# Mutating an antibody Fv against a DUF7684 protein

The target is a DUF7684 domain-containing protein from Pseudomonadota: MNYIQVKEQEALPSIEHLYPFKCLVIISENVSQVRQDEISMWLVKSGCVVMCAWGISCSSWDDSVDYACIEMFNYNQPPPERFVLTTWHENESLDEAMFFLKHLISHPEHNLENIILLHISSKNQSKEIIAKFENA

The starting Fv, numbered sequentially along each chain: VH: EVQLVQSGAEVKKPGESLKISCKGSGYSFTKYYIGWVRQMPGEGLEWLGIIYPGDSDTKYSPSFQGQVTISVDKSINTAYLHWSSLKASDTAMYFCARLGAGKVEDYYIKRALDPWGQGTLVTVSS VL: EIQMTQSPSTLSASVGDRVTITCRASQSGISSLAWYQQKPGKAPKLLIYKIFYLESGVPSRFSASGSGTEFTLTISGLQPDDFATYYCQQEKNNSIAFGQGTKVEIK

Structure prediction before any mutation:
């Protein structure tokens, strides 16, 4: 599993080699709508096939990733193996969202072994977040 | 099968209260939003509001805020639409429908209304 | 909230015709748009969800597309069962908006 911290104004790393992967987006801070859309498109283009959102405005991140997929495929139905399954986890603890991503959700076209914990934050909390995920 | 079954037709006078029901079966009732939709005679569809039965989180259309109350009794898998004082202009067909959004178990989350209840005709006249 | 403007209000067509119905959204960034068919005295029936996915059991003569704020439902080779009223519906942040409806009538 991979922890990636992302801030408002930094280059997004190359993660295409992790295709196909599932991602938990942990939103600890707001970013601009432009940045949110950029991150969402980056996830879809990089091979994300499951995205679970938790934290601040998590339903809007679900919308952003759905829209990114629609735009990437130019309003055509994606191939089944590229369909991005999205969920958001309002009124849940981070532990509950992690359990859902780790154990409950699956993609009909993939056996997903590659996991990204994407932390939208100006602070690095990798030790805490990785430890929570390992215990989930 | 997944079904929404609504209470029967109502004939009421202005100023009376009314509570109509929508009972869900064949799925995890608390895991899906339930929406209420109005259709006045010869008119289109109008969204009234939506409720998440798991925690009763409710959102109303701005046009209907304060005019109706949406509630659930999750022990009997039933959603309700309630008027404290009916007007003649409330004469309409009322539908409940399940929204496939949020914490949905289906991997292809539809974000659409399916299924719909059969409708409850409400007639308000002197 | 997002408003949906649907056109035309009424459309006269013959069996075998190709029919196109349009919805326009007041805002961009739409990821969730559905189409419904409704016959008199009946509840609406889901045809299309998430802009272009065909609901199970819906005939392949139904299709849909979108671009920006404009979304279309197309019926290729209209059948007698297709004379009905059609609605688009958008959902965003648990708010729902319907188009005004398009009645498809026999010519």

All structures and outcomes here are computed predictions, with no laboratory measurement behind them.

## Variant 1

How does mutating VH lysine 103 to arginine affect affinity?

Result: Predicted affinity increases over the starting design. In CDR-H3, lysine only grazes target Trp88 and Glu90. Arginine makes a backbone hydrogen bond with target Trp88, rests against His89 and Phe100, and forms a salt bridge with Glu92. The closer fit may explain the gain. This design becomes the reference, the best so far, on which the next variant is built.

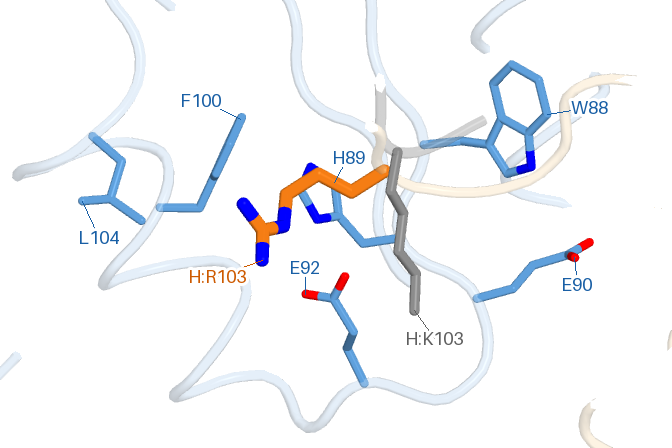
VH lysine 103 (gray) to arginine (orange), with target Trp88, His89, Glu92 and Phe100 in blue. In every panel, a dashed line is a polar contact in that particular model; the description keeps to bonds found in a majority of the models.

## Variant 2

Is VH arginine 103 to glutamate affinity-enhancing, affinity-reducing or neutral?

Result: Neutral in the prediction, so arginine stays. Glutamate makes no lasting contact, perhaps repelled by target Glu92. However, VH Lys31 now pairs with that residue and VH Tyr52 meets target Asn91, which may compensate.

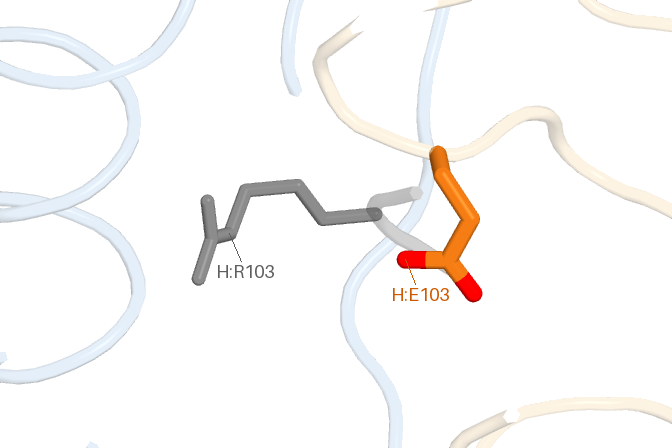
VH arginine 103 to glutamate, with the old binder superimposed on the new pose.

## Variant 3

True or false: would VL glycine 29 to lysine cost some binding?

Result: False; predicted binding improves. Glycine in CDR-L1 just brushes target Tyr67, whereas lysine lies against it and forms a salt bridge with target Asp37. A long chain with a positive tip plausibly suits these aromatic and acidic helix residues. VL Lys29 joins the reference.

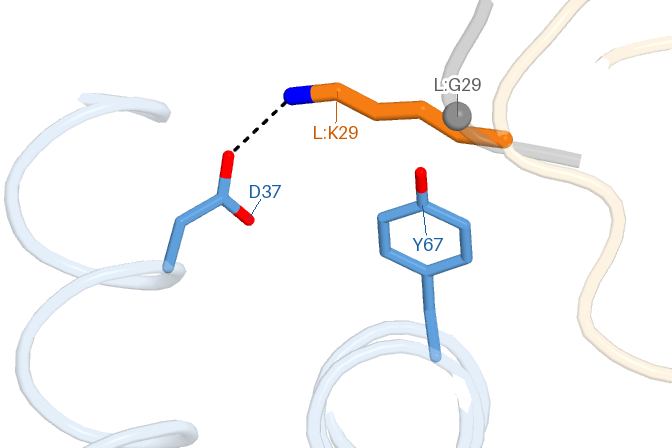
VL glycine 29 to lysine, beside target Asp37 and Tyr67.

## Variant 4

What happens to affinity with VH glycine 102 to isoleucine plus VL lysine 29 to tryptophan?

Result: Predicted affinity falls sharply, and neither mutation is kept. In the reference, VH Gly102 bonds backbone to backbone with target Trp88, and VL Lys29 pairs with target Asp37. The variant cannot be placed reliably, so its contacts are unknown. Branched isoleucine might obstruct the backbone approach, and tryptophan cannot form a salt bridge, but neither can be blamed alone.

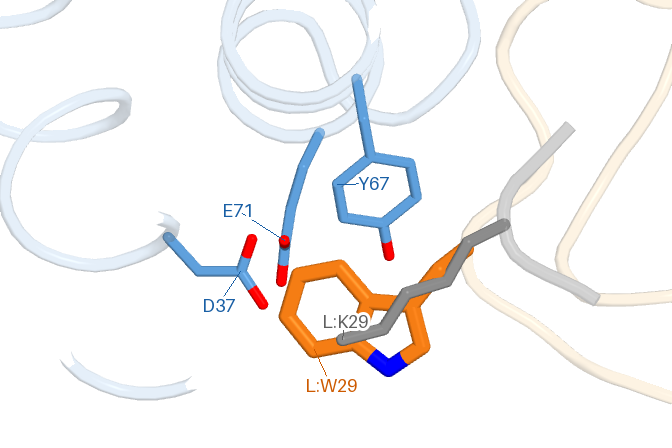
VL lysine 29 to tryptophan, with target Asp37, Tyr67 and Glu71.

## Variant 5

Does VL glutamate 91 to tryptophan count as enhancing, reducing or neutral?

Result: Neutral for computed affinity, and the reference stands. The CDR-L3 glutamate has no stable contact, while tryptophan leans on target Trp88. Elsewhere, VH Lys59 pairs with target Glu90 and VH Arg111 hydrogen-bonds to target Thr86. Why these additions bring no gain is unclear.

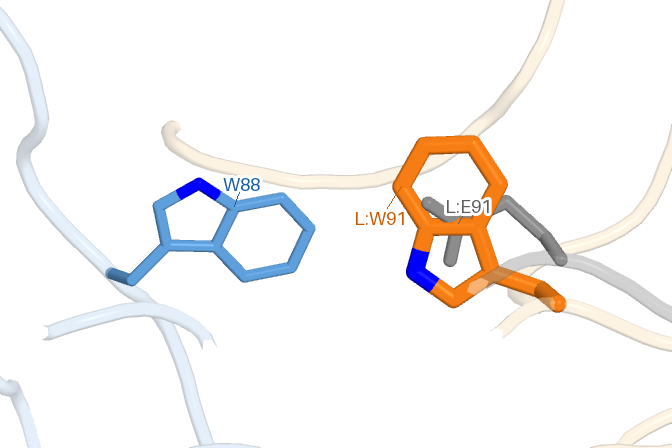
VL glutamate 91 to tryptophan, next to target Trp88.

## Variant 6

True or false: would VH arginine 111 to asparagine weaken binding?

Result: False; modelled binding is retained. This CDR-H3 arginine forms salt bridges with target Asp62, Asp63 and Asp66 and lies against Trp88. The shorter, uncharged asparagine scarcely reaches target Asp62 and Asp66, so the contacts do not explain the tolerance. The reference keeps arginine.

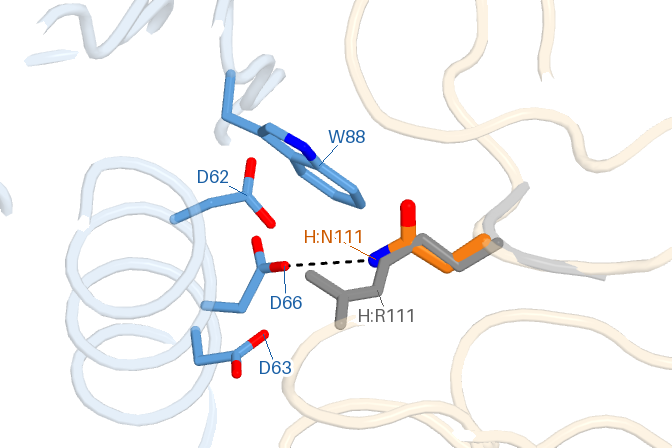
VH arginine 111 to asparagine, with target Asp62, Asp63, Asp66 and Trp88.

## Variant 7

What does VL serine 31 to alanine do to affinity?

Result: No discernible effect is predicted, and serine stays. In CDR-L1 it sits against target Asp63, Asp66 and Tyr67. Alanine still meets target Asp66 and Tyr67, suggesting that a small side chain suffices without the hydroxyl.

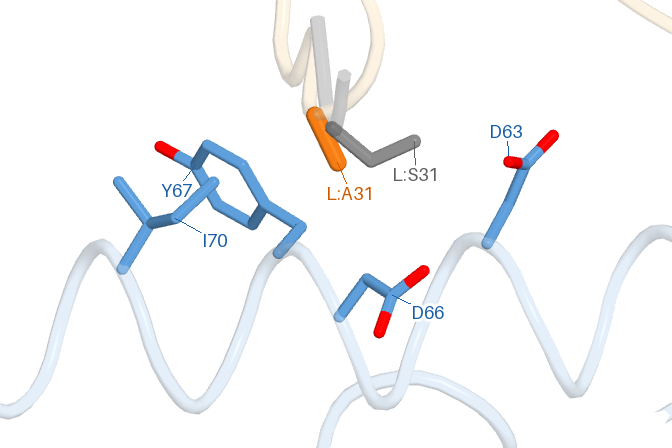
VL serine 31 to alanine, near target Asp63, Asp66, Tyr67 and Ile70.

## Variant 8

Would you class VH leucine 99 to arginine as enhancing, reducing or neutral?

Result: Strongly affinity-enhancing in the prediction, making this the new reference. Leucine in CDR-H3 has no lasting contact, and even arginine only skims target Trp88 and Glu90.

More changes around it. VH Tyr33 gains hydrogen bonds to target Glu90 and Asn91, and VH Lys110 gains a salt bridge with target Asp62. VH Asp57 no longer sits close to the like-charged target Glu90, although VH Arg111 loses its pairing with target Asp66. The benefit may therefore be indirect, with added positive charge near an acidic loop helping other residues settle.

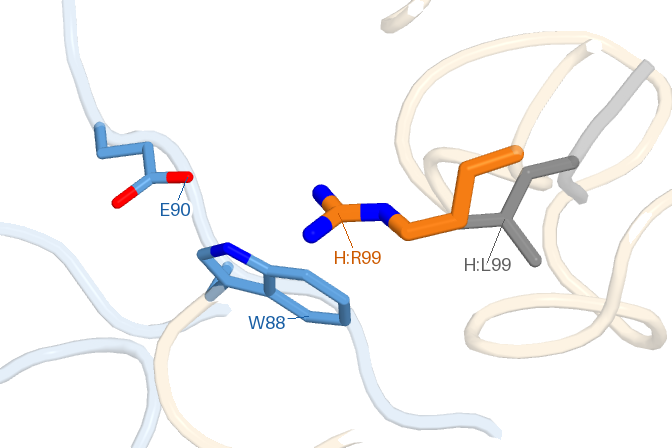
VH leucine 99 to arginine, with target Trp88 and Glu90.

## Variant 9

True or false: with VH Arg99 present, would VH arginine 111 to asparagine cost binding?

Result: True; predicted binding weakens, so arginine stays. VH Arg111 now hydrogen-bonds to the backbone and side chain of target Ser59, pairs with Asp62 and rests on Trp88. Asparagine keeps only a glancing contact with target Trp88. Hydrogen bonds from VH Tyr33 to target Asn91 and VL Ser31 to target Asp63 also disappear. The same mutation is neutral in variant 6, so the rearranged interface seems to depend more on this arginine.

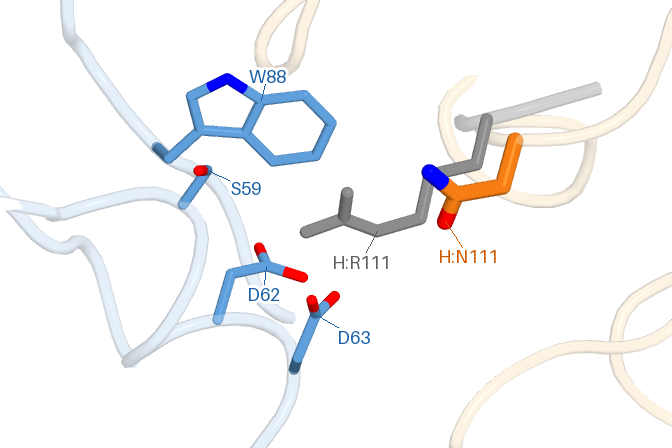
VH arginine 111 to asparagine, with target Ser59, Asp62, Asp63 and Trp88.

## Variant 10

How does affinity respond to VH arginine 103 to glycine together with VL lysine 29 to glycine?

Result: Computed affinity shows no clear change, and the reference stands. The salt bridges to target Glu92 and Asp37 vanish, and VL Gly29 hardly reaches target Tyr67. VH Gly103 gains a backbone hydrogen bond with target Trp88. That bond may offset the losses, or these side chains may matter less with VH Arg99 present; the paired mutations leave this open.

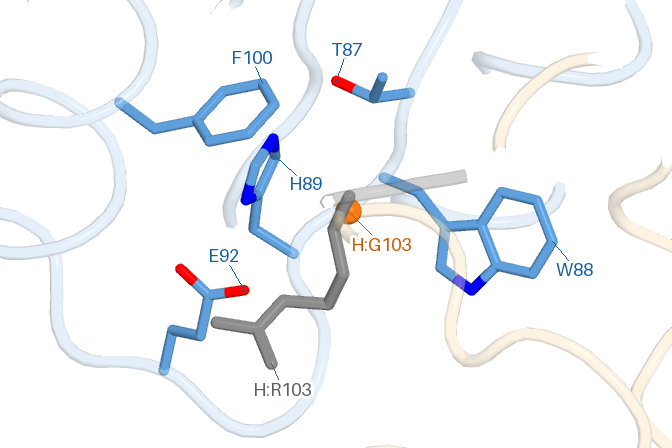
VH arginine 103 to glycine, with target Trp88, His89, Glu92 and Phe100.

## Variant 11

Is VH arginine 103 to lysine enhancing, reducing or neutral?

Result: Predicted to be neutral, so arginine remains. Lysine preserves the salt bridge with target Glu92 and lies against His89 and Phe100. It lacks these contacts in the starting design, which may be why arginine has an advantage there and none here.

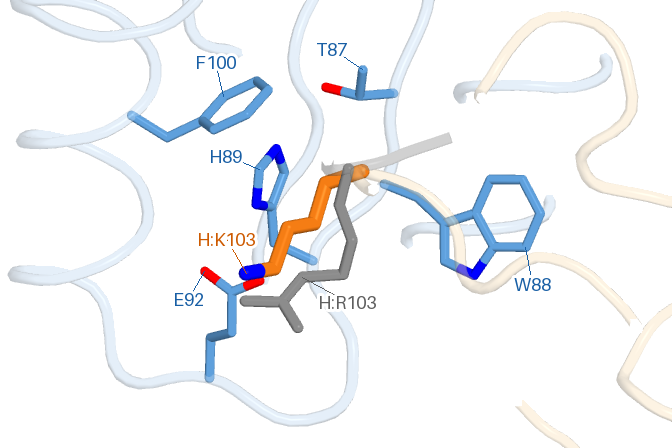
VH arginine 103 to lysine, with target His89, Glu92 and Phe100.

## Variant 12

True or false: would VH tyrosine 52 to histidine give up some binding?

Result: False; binding is expected to hold. Either CDR-H2 ring rests against target Asn91, suggesting that both fit. VH Tyr33 gains packing with target Glu90, as does VH Asp55 with target Asn91, while VH Arg103 loses packing with target Glu92. The reference keeps tyrosine.

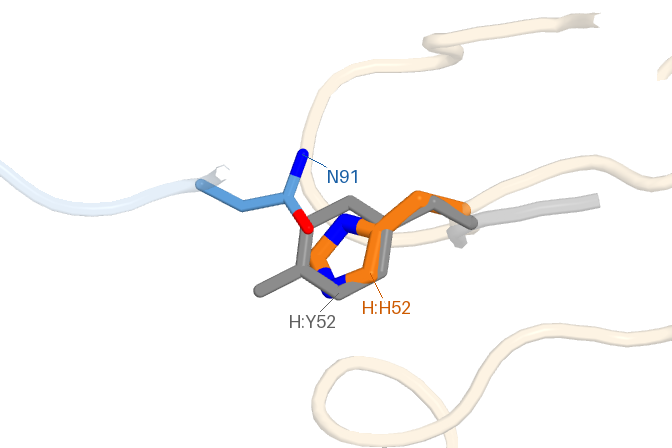
VH tyrosine 52 to histidine, beside target Asn91.

## Variant 13

What is the effect of VH arginine 103 to histidine combined with VL isoleucine 51 to valine?

Result: Predicted affinity increases, and both mutations enter the reference. Arginine engages target Glu92, whereas histidine nestles among target Thr87, His89, Glu92 and Phe100, replacing the salt bridge with a hydrogen bond. In CDR-L2, the smaller valine settles against target Ile70, which isoleucine only grazes.

VL Phe52 also reaches target Ile70, and VL Ser31 and Ser65 bond to the backbones of target Asp63 and Tyr75, respectively. Losses include the links from VH Tyr33 to target Asn91 and VH Lys110 to target Asp66. More compact side chains may allow a closer fit, but neither mutation can be credited alone.

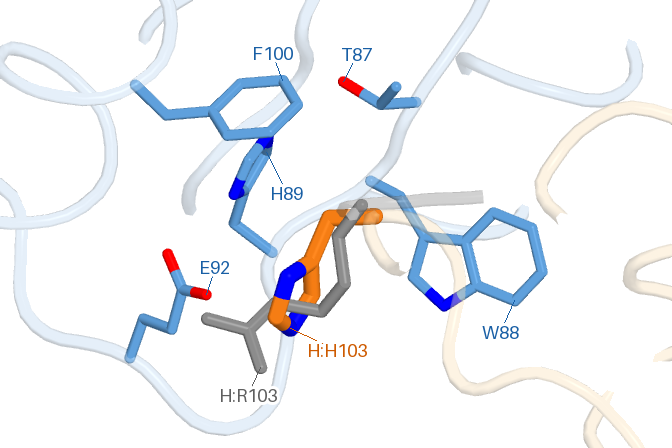
VH arginine 103 to histidine, among target Thr87, His89, Glu92 and Phe100.

## Variant 14

Where does VL glutamate 55 to leucine belong: enhancing, reducing or neutral?

Result: Neutral as modelled, and it is not kept. Neither residue makes a stable contact from this CDR-L2 position, which probably explains the tolerance. VH Lys110 regains its salt bridge with target Asp66 without evident benefit.

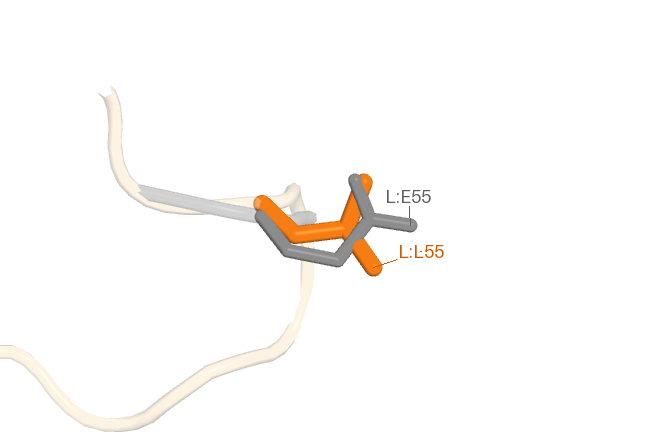
VL glutamate 55 to leucine, with no target residue close enough to show.

## Variant 15

True or false: would VH aspartate 114 to asparagine reduce binding?

Result: False; predicted binding is retained, and aspartate stays. Neither CDR-H3 residue steadily engages the target, and shifts elsewhere may cancel. VH Tyr33 bonds to target Asn91, and VH Lys110 and VL Lys50 add contacts with target Asp66. Meanwhile, VH Tyr108 leaves target Phe83 and VL Ser65 loses its bond to target Tyr75.

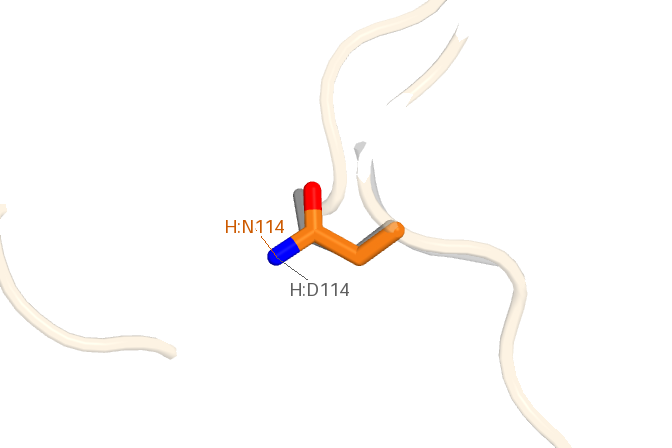
VH aspartate 114 to asparagine, with no target residue near enough to draw.

## Variant 16

How does VL tyrosine 53 to tryptophan affect affinity?

Result: No discernible effect is computed, and tyrosine stays. Both CDR-L2 rings lie against target Gln77 and Phe83, and the larger tryptophan also reaches Pro78. Among other shifts, VL Ser32 bonds to target Asp63, but VL Glu91 approaches that same negative charge and VL Phe52 loses its backbone bond to target Gln77. Gains and losses plausibly balance.

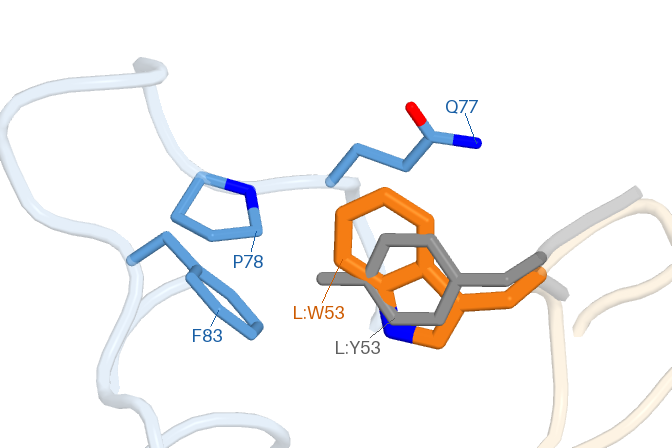
VL tyrosine 53 to tryptophan, with target Gln77, Pro78 and Phe83.

## What does this target want from a binder?

Variant 13 is the best design, predicted to bind far better than the start. It carries VH Arg99 and His103 with VL Lys29 and Val51, and its interface is modelled with confidence.

Its sequence: VH: EVQLVQSGAEVKKPGESLKISCKGSGYSFTKYYIGWVRQMPGEGLEWLGIIYPGDSDTKYSPSFQGQVTISVDKSINTAYLHWSSLKASDTAMYFCARRGAGHVEDYYIKRALDPWGQGTLVTVSS VL: EIQMTQSPSTLSASVGDRVTITCRASQSKISSLAWYQQKPGKAPKLLIYKVFYLESGVPSRFSASGSGTEFTLTISGLQPDDFATYYCQQEKNNSIAFGQGTKVEIK

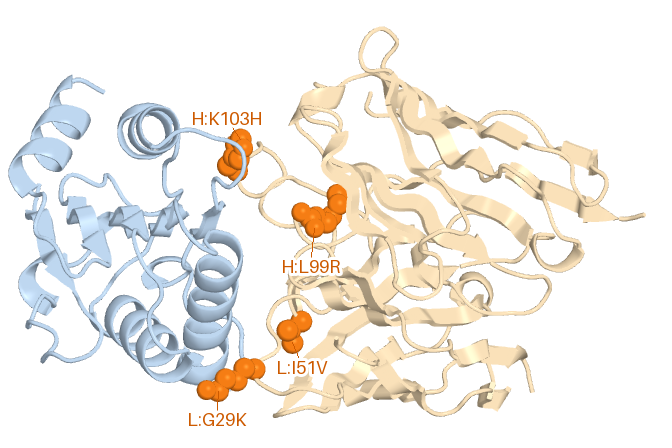
The final complex, with the target pale blue, the binder pale orange and the mutated side chains as orange spheres.

The predictions favor long, positive side chains facing the target's acidic helical surface. VH Lys110 and Arg111 meet target Asp62, VL Lys50 meets target Asp66, and VL Lys29 meets target Asp37. Arginine at VH 99, near target Glu90, brings the largest predicted gain, apparently indirectly.

Around target Trp88, they favor a close backbone approach by VH Gly102. VH 103 accepts varied side chains, with histidine in the best design, while VH Tyr33 and Tyr52 engage target Glu90 and Asn91. Nonpolar and aromatic residues cover the rest: VL Val51, Phe52 and Tyr53 lie along target Ile70, Tyr75 to Gln77 and Phe83, and VH Tyr107 and Tyr108 rest on target Leu85.

The predictions argue against combining VH Ile102 with VL Trp29, and against asparagine at VH 111 once VH Arg99 is present. Extra tryptophan bulk at VL 91 or 53 adds contacts without raising predicted affinity, and removing the noncontacting charges at VL 55 or VH 114 brings no predicted gain either.